Biochemist: This site on ParE, the toxin of an archaeal parDE toxin-antitoxin system, mixes greasy side chains with lysines and arginines. How does an antibody Fv cover the former while accommodating all that positive charge?

Structural biologist: We can only ask what the models suggest. Every structure and binding effect here is computed, and no binder has been made or tested.

Biochemist: The target sequence is: MTNYKVLVSQTAAKELRVLEKSLQDRIKERLRGLSKDPINSTGRLDVKKLSGTGRNYSRLMVGDYRVIFFVDGMKIKVVRIAKRSDVYSWLD

The starting Fv, numbered sequentially along each chain, is: VH: QVQLVQSGAEVKKPGASVKVSCKASGYTFLPYDMHWVRQAPGQGLEWMGTIDPKSGNTNYAQKFQGRVSMTRDTSTSTVYMELSSLRYEDTAVYYCARLDIYGGWTSRIGLDEPEDYWGQGTLVTVSS VL: QSVLTQPASVSGSPGQSITISCTGTSSDVGDFDSVSWYQQHPGKAPKLMIYEVSKRPSGVSSRFSGSKSGNTASLTISGLQAEDEADYYCFSAASDNIYVFGGGTKLTVL

The two are predicted to dock like this:
Amino acid sequence: MTNYKVLVSQTAAKELRVLEKSLQDRIKERLRGLSKDPINSTGRLDVKKLSGTGRNYSRLMVGDYRVIFFVDGMKIKVVRIAKRSDVYSWLD
Amino acid sequence: QVQLVQSGAEVKKPGASVKVSCKASGYTFLPYDMHWVRQAPGQGLEWMGTIDPKSGNTNYAQKFQGRVSMTRDTSTSTVYMELSSLRYEDTAVYYCARLDIYGGWTSRIGLDEPEDYWGQGTLVTVSS
Amino acid sequence: QSVLTQPASVSGSPGQSITISCTGTSSDVGDFDSVSWYQQHPGKAPKLMIYEVSKRPSGVSSRFSGSKSGNTASLTISGLQAEDEADYYCFSAASDNIYVFGGGTKLTVL
Repeated sequence: MTNYKVLVSQTAAKELRVLEKSLQDRIKERLRGLSKDPINSTGRLDVKKLSGTGRNYSRLMVGDYRVIFFVDGMKIKVVRIAKRSDVYSWLD
Repeated sequence: QVQLVQSGAEVKKPGASVKVSCKASGYTFLPYDMHWVRQAPGQGLEWMGTIDPKSGNTNYAQKFQGRVSMTRDTSTSTVYMELSSLRYEDTAVYYCARLDIYGGWTSRIGLDEPEDYWGQGTLVTVSS
Repeated sequence: QSVLTQPASVSGSPGQSITISCTGTSSDVGDFDSVSWYQQHPGKAPKLMIYEVSKRPSGVSSRFSGSKSGNTASLTISGLQAEDEADYYCFSAASDNIYVFGGGTKLTVL
């Protein structure tokens, strides 16, 4: 299996660092799973595509948080890690 | 071990083209951008461009736009840089490099380790 | 089109500390933590010393550190040793997927 490279925006990196360690670890573990299965072919991850954007954004759910990302070549680019309300206002 | 092995030195006349190869081994080829950097004798490092090995998408420094072409062969894990309309000032050592930098992105959230690999360099001499 | 400006040369004596500056703009230095520093000895390929402004790869001496303030990144080398004599380059994104090296700084250890 080919692993994708996970890249994180400066904004998302800061958002991750301020979370409780247990949640950081859960998000990192889900991202490792996504790097091995970026289209979520197994269905093990809570991933949905987001409609209405200029890019093909998807979100990965981890508790109350959403990891907003897109795939570019063999890279997973995480743009935000935030609660749904914060993500919704950003997508506005 | 990760290795980037480049093709041998070349001597070219002004107006000709040169194509330098860079064969990657020891790592999974497709996820990592390959950069090309040159250094004229006694001068600094000059970034030329990148190629994404999966898509083949490229980004070139403005100075080289229109004269440089970067390609890859995924079956041999090899990238190529071709520079056309050669001039005397194109005399340089040309490096391929897998650099662990991604613009405004970071990979340093605990998922992998930073790694930076350079080819041995290829001297291209442009002379009449 | 971005320019990262470094001093042409710096010097120091063994045991001293020196700092090399790299000045750019908000887009290539100030707004993002994307600056890297490379060391190059004559006839050798560059070696990564600092990435993401202040982070040090495994195997790089803790004598090397990085920082930034505003649009200026800095590489500091403490406890100078003769083998630190080399050329040093900053490197950063100039825009999305476009990168630039600074002009380079020759470090002489007296």

Each variant builds on the best design so far, the incumbent. Is the variant with VH I109Y and G110R predicted to bind worse than the start?

Structural biologist: Yes, far worse. In CDR-H3, Ile109 lies against the target's Val8 and Leu16, and Gly110 makes a backbone hydrogen bond with its Arg32. The variant has no reliable pose. Added bulk may crowd the loop, and the new arginine may repel Arg32.

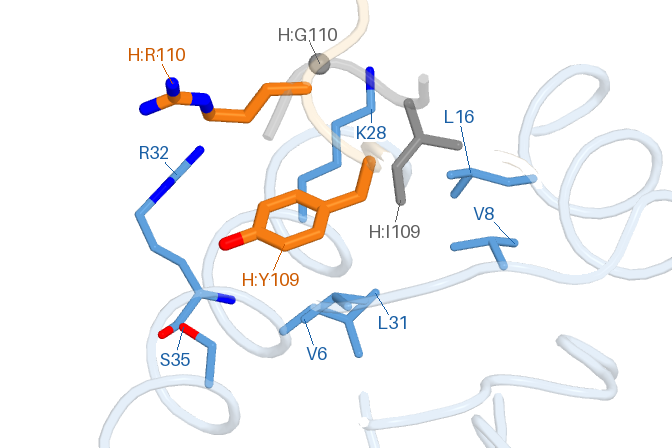
VH I109Y and G110R near target Val8, Leu16 and Arg32, with old side chains gray, new ones orange and target residues blue. Each close-up shows one of several predicted models, with close polar atoms joined by dashes; the text counts only contacts that most of the models share.

Biochemist: Should VH D52N, K54R and L111Y strengthen or weaken binding?

Structural biologist: They are predicted to weaken it greatly, leaving the placement uncertain. Asn52 lacks the charge that pairs Asp52 with the target's Lys75, and tyrosine may not fit where Leu111 meets target Val6, Lys28 and Arg32.

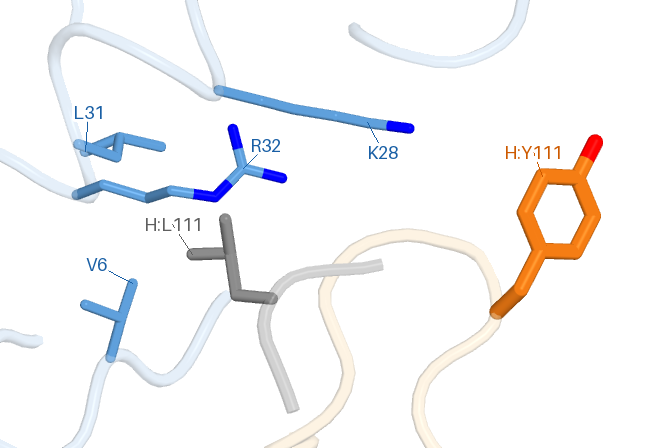
VH L111Y laid onto the earlier pose, beside target Val6, Lys28, Leu31 and Arg32.

Biochemist: Would VH T106R with VL D96I be a gain or a loss?

Structural biologist: A predicted gain, making this the incumbent. Arg106 keeps threonine's backbone pairing with target Val8 and reaches Ala13, despite nearing the like-charged Arg17. VH Ser107 and Leu111 gain backbone hydrogen bonds with target Lys5 and Arg32, although Ile109 leaves Leu16. VL position 96 has no steady contact either way, but an indirect contribution remains possible.

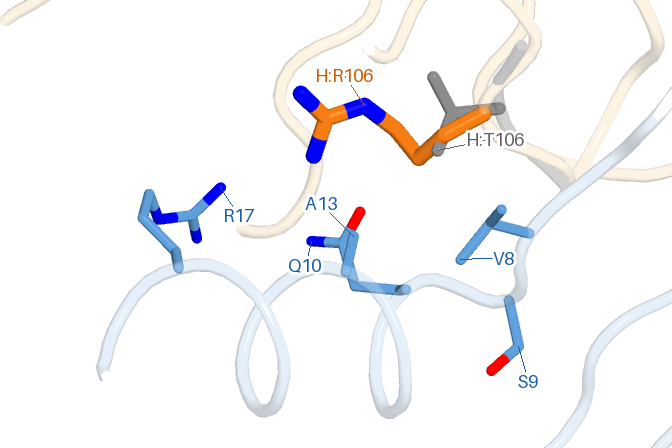
VH T106R beside target Val8, Gln10, Ala13 and Arg17.

Biochemist: Is the VH D52E, I109M and G110V variant worse than that incumbent?

Structural biologist: Yes, predicted binding is much poorer, and no dependable pose emerges. Glu52 keeps the charge but may misplace it relative to target Lys75. Methionine reshapes the contact with target Val8, and valine may forbid a backbone conformation that Gly110 allows.

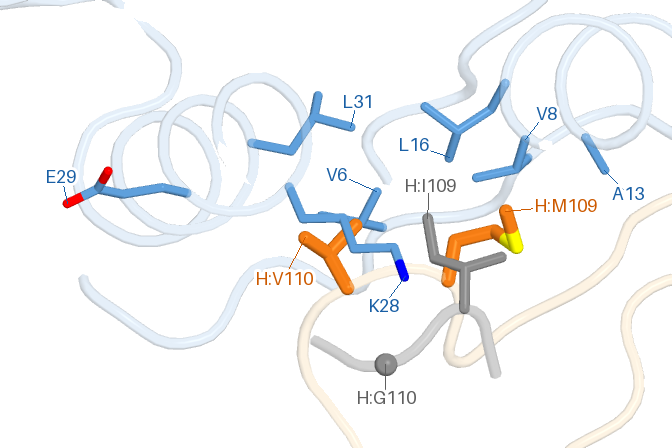
VH I109M and G110V near target Val8, Leu16, Lys28 and Leu31.

Biochemist: What is expected of VH D33H, W105N and I109Y, stronger binding or weaker?

Structural biologist: Much weaker, with no trustworthy complex. Trp105 spreads across target Leu7, Val8, Ser9, Phe70 and Lys77, a surface that small, polar asparagine is unlikely to cover. The variant also gives up Asp33's salt bridge to target Lys75 and enlarges position 109, so blame cannot be assigned.

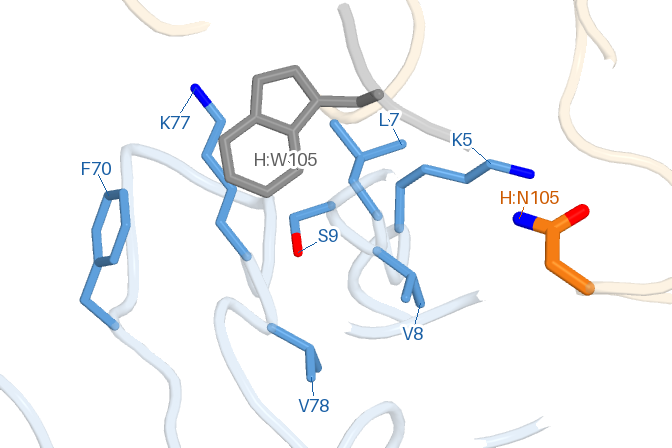
VH W105N laid onto the earlier pose, beside target Leu7, Val8, Phe70 and Lys77.

Biochemist: Gain or loss for VH D100E with VL D33N?

Structural biologist: A large predicted loss, without a settled pose. VH Asp100 forms a salt bridge with target Lys5, while VL Asp33 only grazes target Gln10. Both swaps are conservative, and these contacts don't explain the size of the drop.

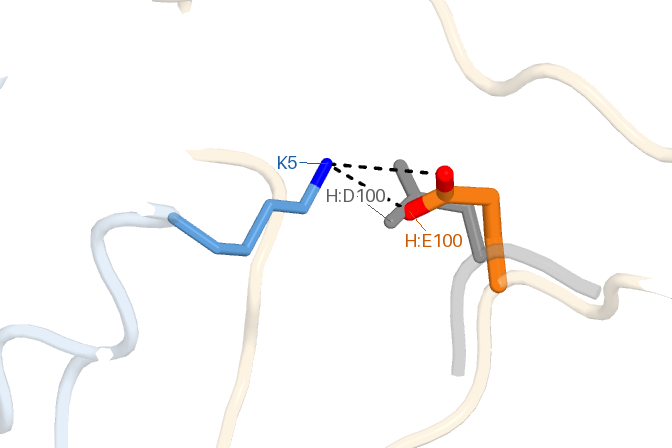
VH D100E beside target Lys5.

Biochemist: Does the variant with VH K54F, VL D31R and VL F32L come out worse?

Structural biologist: No, it is predicted to bind better and becomes the incumbent. Like the lysine, Phe54 in CDR-H2 rests on target Gly73 and Met74, and VH Pro31 now reaches target Tyr4. Both VL positions lose their contacts with target Gln10, and VH Arg106 packs less on Val8. An uncharged ring plausibly suits methionine on a basic surface, though that swap isn't isolated.

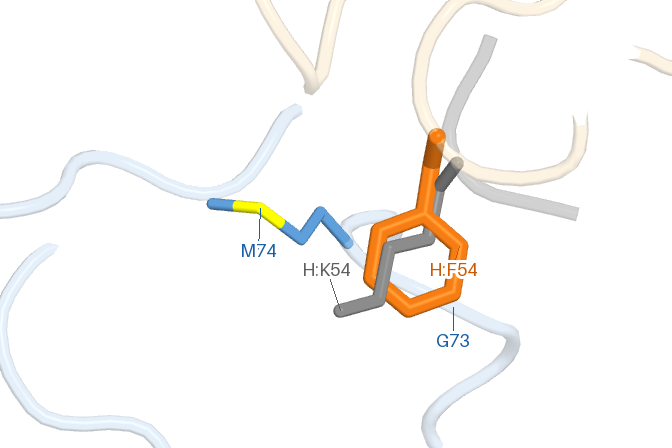
VH K54F beside target Gly73 and Met74.

Biochemist: Are VH P31A and F54Y predicted to strengthen or weaken binding?

Structural biologist: Neither; predicted binding stays about the same, so the incumbent stands. Tyr54 preserves the ring's contact with target Gly73 and Met74. Pro31 presses on target Tyr4, Lys5 and Met74, whereas alanine merely brushes that area, suggesting some tolerance at this edge.

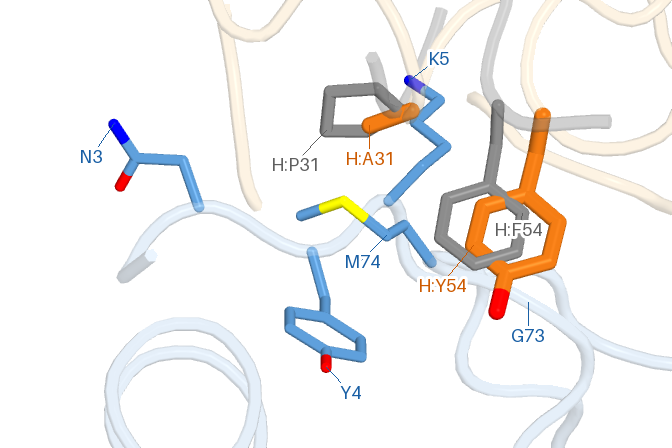
VH P31A and F54Y near target Tyr4, Lys5, Gly73 and Met74.

Biochemist: Would VH D100E, W105G and R106V be a gain or a loss?

Structural biologist: A heavy loss in the prediction, which cannot place the Fv reliably. Glycine removes the whole indole from the patch around target Leu7 and Phe70, my main suspect. Valine also cannot reproduce Arg106's reach toward target Gln10 and Ala13.

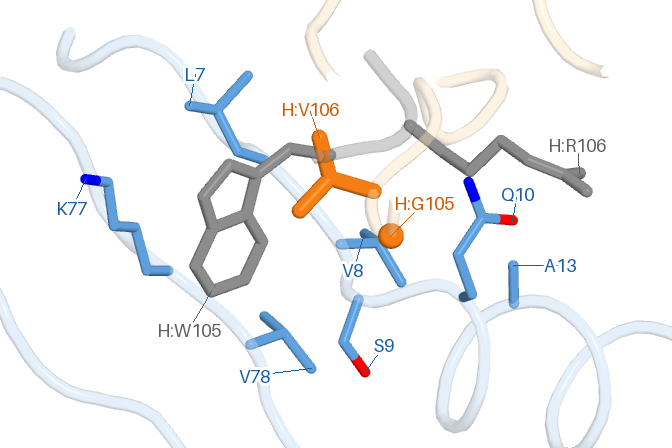
VH W105G and R106V laid onto the earlier pose, near target Leu7, Val8, Gln10 and Ala13.

Biochemist: Is the VH Y102I and R106Y variant worse than the incumbent?

Structural biologist: Yes, modelled binding is far worse. Tyr102 spans target Lys5, Leu7 and Lys75, but isoleucine retains only Leu7. Tyr106 lies along target Leu7 to Ser9, the backbone pairing with Val8 passes to VH Ser107, and Trp105 leaves Leu7. The loop appears to slip along the strand, and new backbone bonds with Gln10 don't compensate.

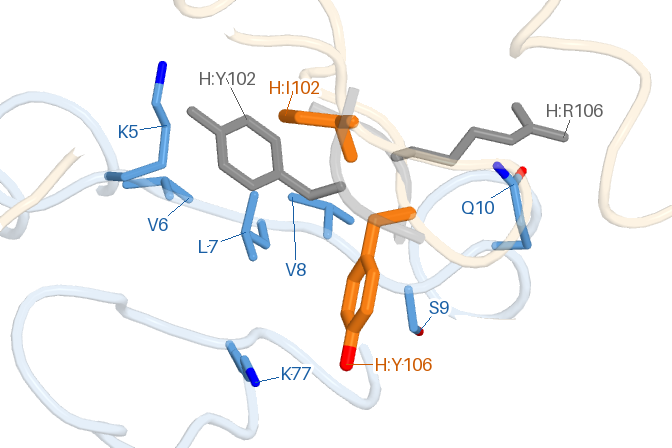
VH Y102I and R106Y near target Lys5, Leu7, Val8 and Gln10.

Biochemist: Should VH T28S, F54Q and Y102M strengthen or weaken binding?

Structural biologist: They are predicted to weaken it sharply, and the pose becomes doubtful. Thr28 only skims the target's N-terminus, so I suspect the lost rings: Phe54 against target Met74, and Tyr102 against Leu7 and the flanking lysines. Flexible side chains probably offer poorer packing surfaces.

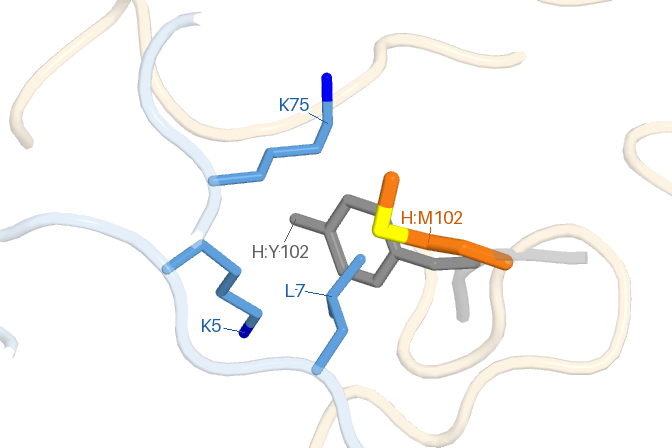
VH Y102M beside target Lys5, Leu7 and Lys75.

Biochemist: Is VH Y102R with L111A a gain or a loss?

Structural biologist: A large computed loss, with no convincing arrangement of the partners. Arg102 would bring positive charge between target Lys5 and Lys75. Alanine would leave mostly empty the space Leu111 fills among target Val6, Lys28, Leu31 and Arg32.

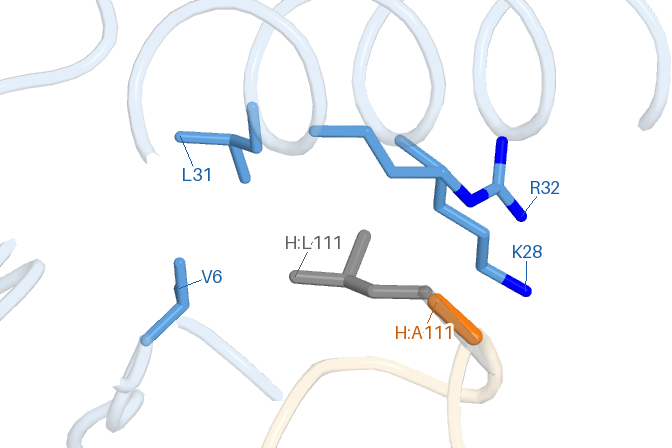
VH L111A beside target Val6, Lys28, Leu31 and Arg32.

Biochemist: Does the VH T28S and D100N variant bind worse?

Structural biologist: Yes, far worse by prediction. Ser28 stays peripheral, while Asn100 hardly meets target Lys5, where aspartate forms a salt bridge. VH Pro31 also loses target Tyr4 and Lys5, and Arg106 its hydrogen bond to Gln10. Since asparagine is about aspartate's size, the missing charge is the likely cause.

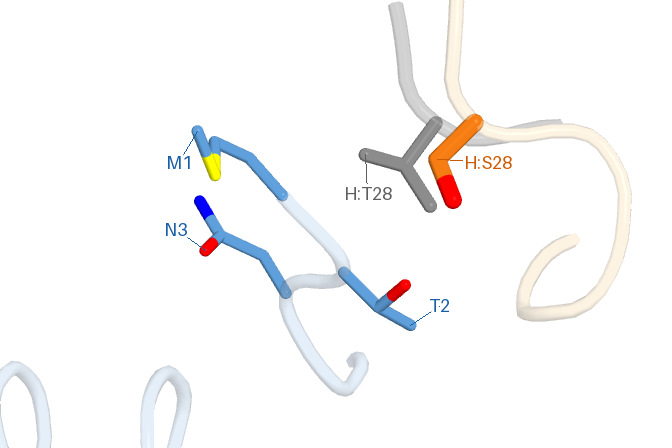
VH T28S near target Met1, Thr2 and Asn3.

Biochemist: Do VH D100Y, R106Y and L111E point to stronger or weaker binding?

Structural biologist: Much weaker predicted binding, with the docking unresolved. Tyr100 cannot form the salt bridge to target Lys5, and Tyr106 replaces the arginine beside Gln10. Glu111 might seem suited to target Lys28 and Arg32, but it would also push a charge against Val6 and Leu31.

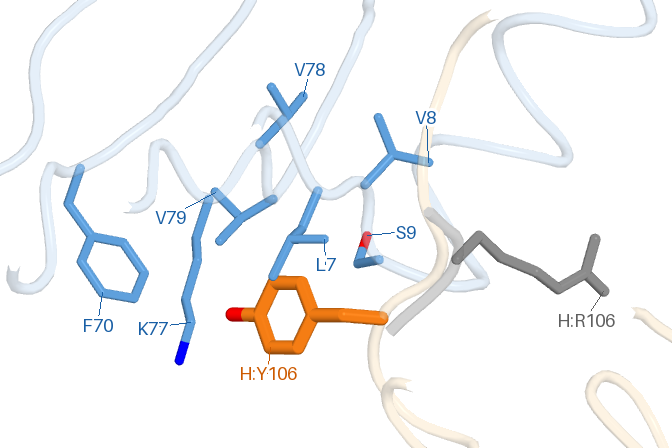
VH R106Y near target Leu7, Val8, Phe70 and Lys77.

Biochemist: Would VH Y32L with S107R be a gain or a loss?

Structural biologist: A large predicted loss. Leu32 still meets target Lys5, as the tyrosine does, and Arg107 makes only glancing contact, like the serine. However, Lys5 trades VH Asp100 for Asp112 and Glu115, and Pro31 loses target Tyr4 and Lys5. The interface seems to rearrange, and the substitute salt bridges don't rescue it.

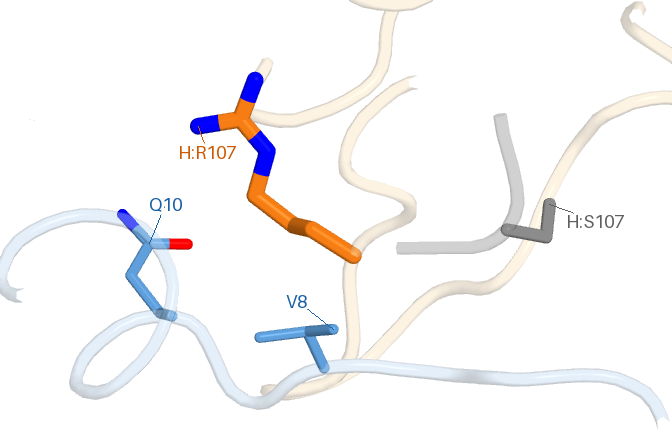
VH S107R near target Val8 and Gln10, with the old binder laid onto the new pose.

Biochemist: Is the VH I109R and L111I variant worse than the incumbent?

Structural biologist: Yes, it is expected to bind far worse, and no pose is credible. Arginine replaces Ile109's greasy contact with target Val8 by a positive charge near Lys28. Isoleucine branches closer to the backbone than Leu111 does and may fit poorly against target Val6 and Leu31.

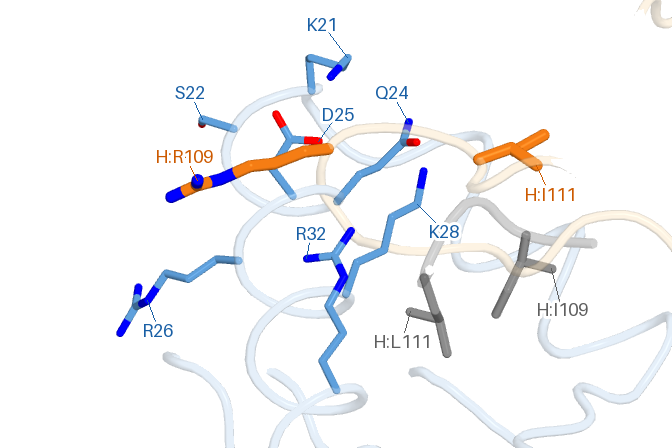
VH I109R and L111I laid onto the earlier pose, near target Asp25, Lys28 and Arg32.

Biochemist: Should VH F54Y, W105I and I109V strengthen or weaken binding?

Structural biologist: They are predicted to weaken it severely, with no firm placement. Tyr54 appears earlier in an equivalent variant, so suspicion falls on the other swaps. Both stay hydrophobic but offer less surface to the target's strand around Val8, suggesting that size and shape matter too.

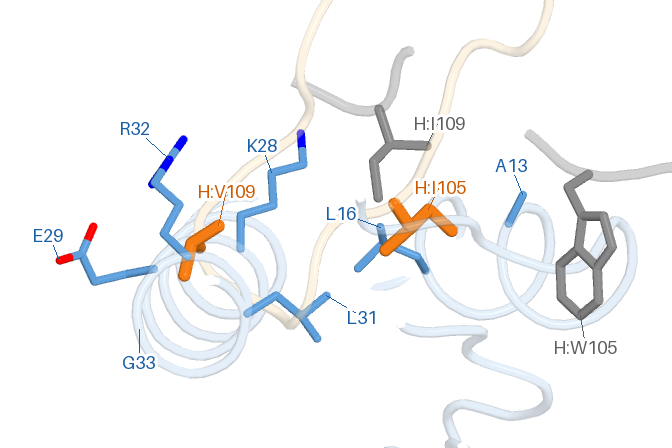
VH W105I and I109V laid onto the earlier pose, with target Leu16, Lys28, Leu31 and Arg32.

Biochemist: Would VH D100E with P114T be a gain or a loss?

Structural biologist: A predicted gain, and a new incumbent. Glu100 keeps the salt bridge to target Lys5, which Thr114 brushes where proline has no steady contact. Trp105, Arg106 and Ile109 regain target Val79, Val8 and Leu16, respectively. Arg106 withdraws from Ala13 and the like-charged Arg17, and Pro31 leaves Tyr4. Replacing proline may let the loop settle around the longer acid. D100E also occurs in poor variants, so the credit belongs to the pair.

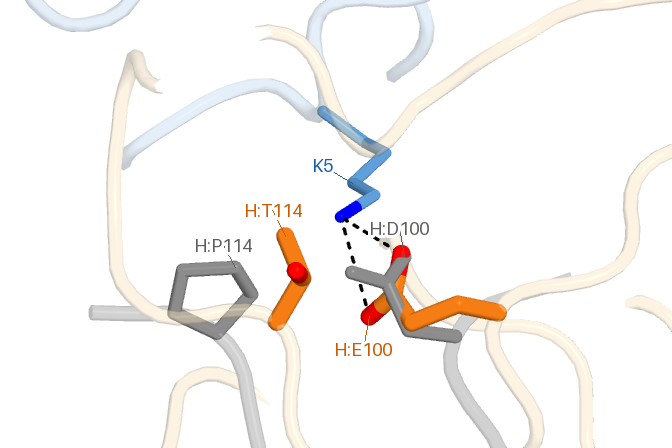
VH D100E and P114T beside target Lys5.

Biochemist: Which design is best overall?

Structural biologist: That one, with a confident pose and far better predicted binding than the start. It carries VH K54F, D100E, T106R and P114T, plus VL D31R, F32L and D96I.

Its sequence is: VH: QVQLVQSGAEVKKPGASVKVSCKASGYTFLPYDMHWVRQAPGQGLEWMGTIDPFSGNTNYAQKFQGRVSMTRDTSTSTVYMELSSLRYEDTAVYYCARLEIYGGWRSRIGLDETEDYWGQGTLVTVSS VL: QSVLTQPASVSGSPGQSITISCTGTSSDVGRLDSVSWYQQHPGKAPKLMIYEVSKRPSGVSSRFSGSKSGNTASLTISGLQAEDEADYYCFSAASINIYVFGGGTKLTVL

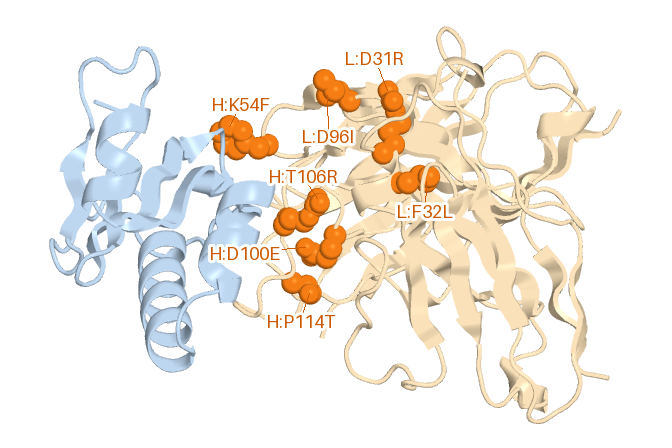
The final complex, with the target pale blue, the binder pale orange and side chains that differ from the start as orange spheres.

Biochemist: So what does this target want from a binder?

Structural biologist: The predictions favor an interface carried by VH, with acids facing the lysines: Asp33 and Asp52 at target Lys75, and an acid at 100 for Lys5. They favor broad rings at Tyr102 and Trp105 over the surface around target Leu7, and phenylalanine or tyrosine at 54 against Met74. Arg106 pairs backbone to backbone with target Val8, while Ile109, Gly110 and Leu111 fit between that strand and the helices.

They argue against neutralizing those acids, removing those rings, or resizing or charging VH positions 109 to 111. Because the swaps come in groups, each preference at a single position remains an inference.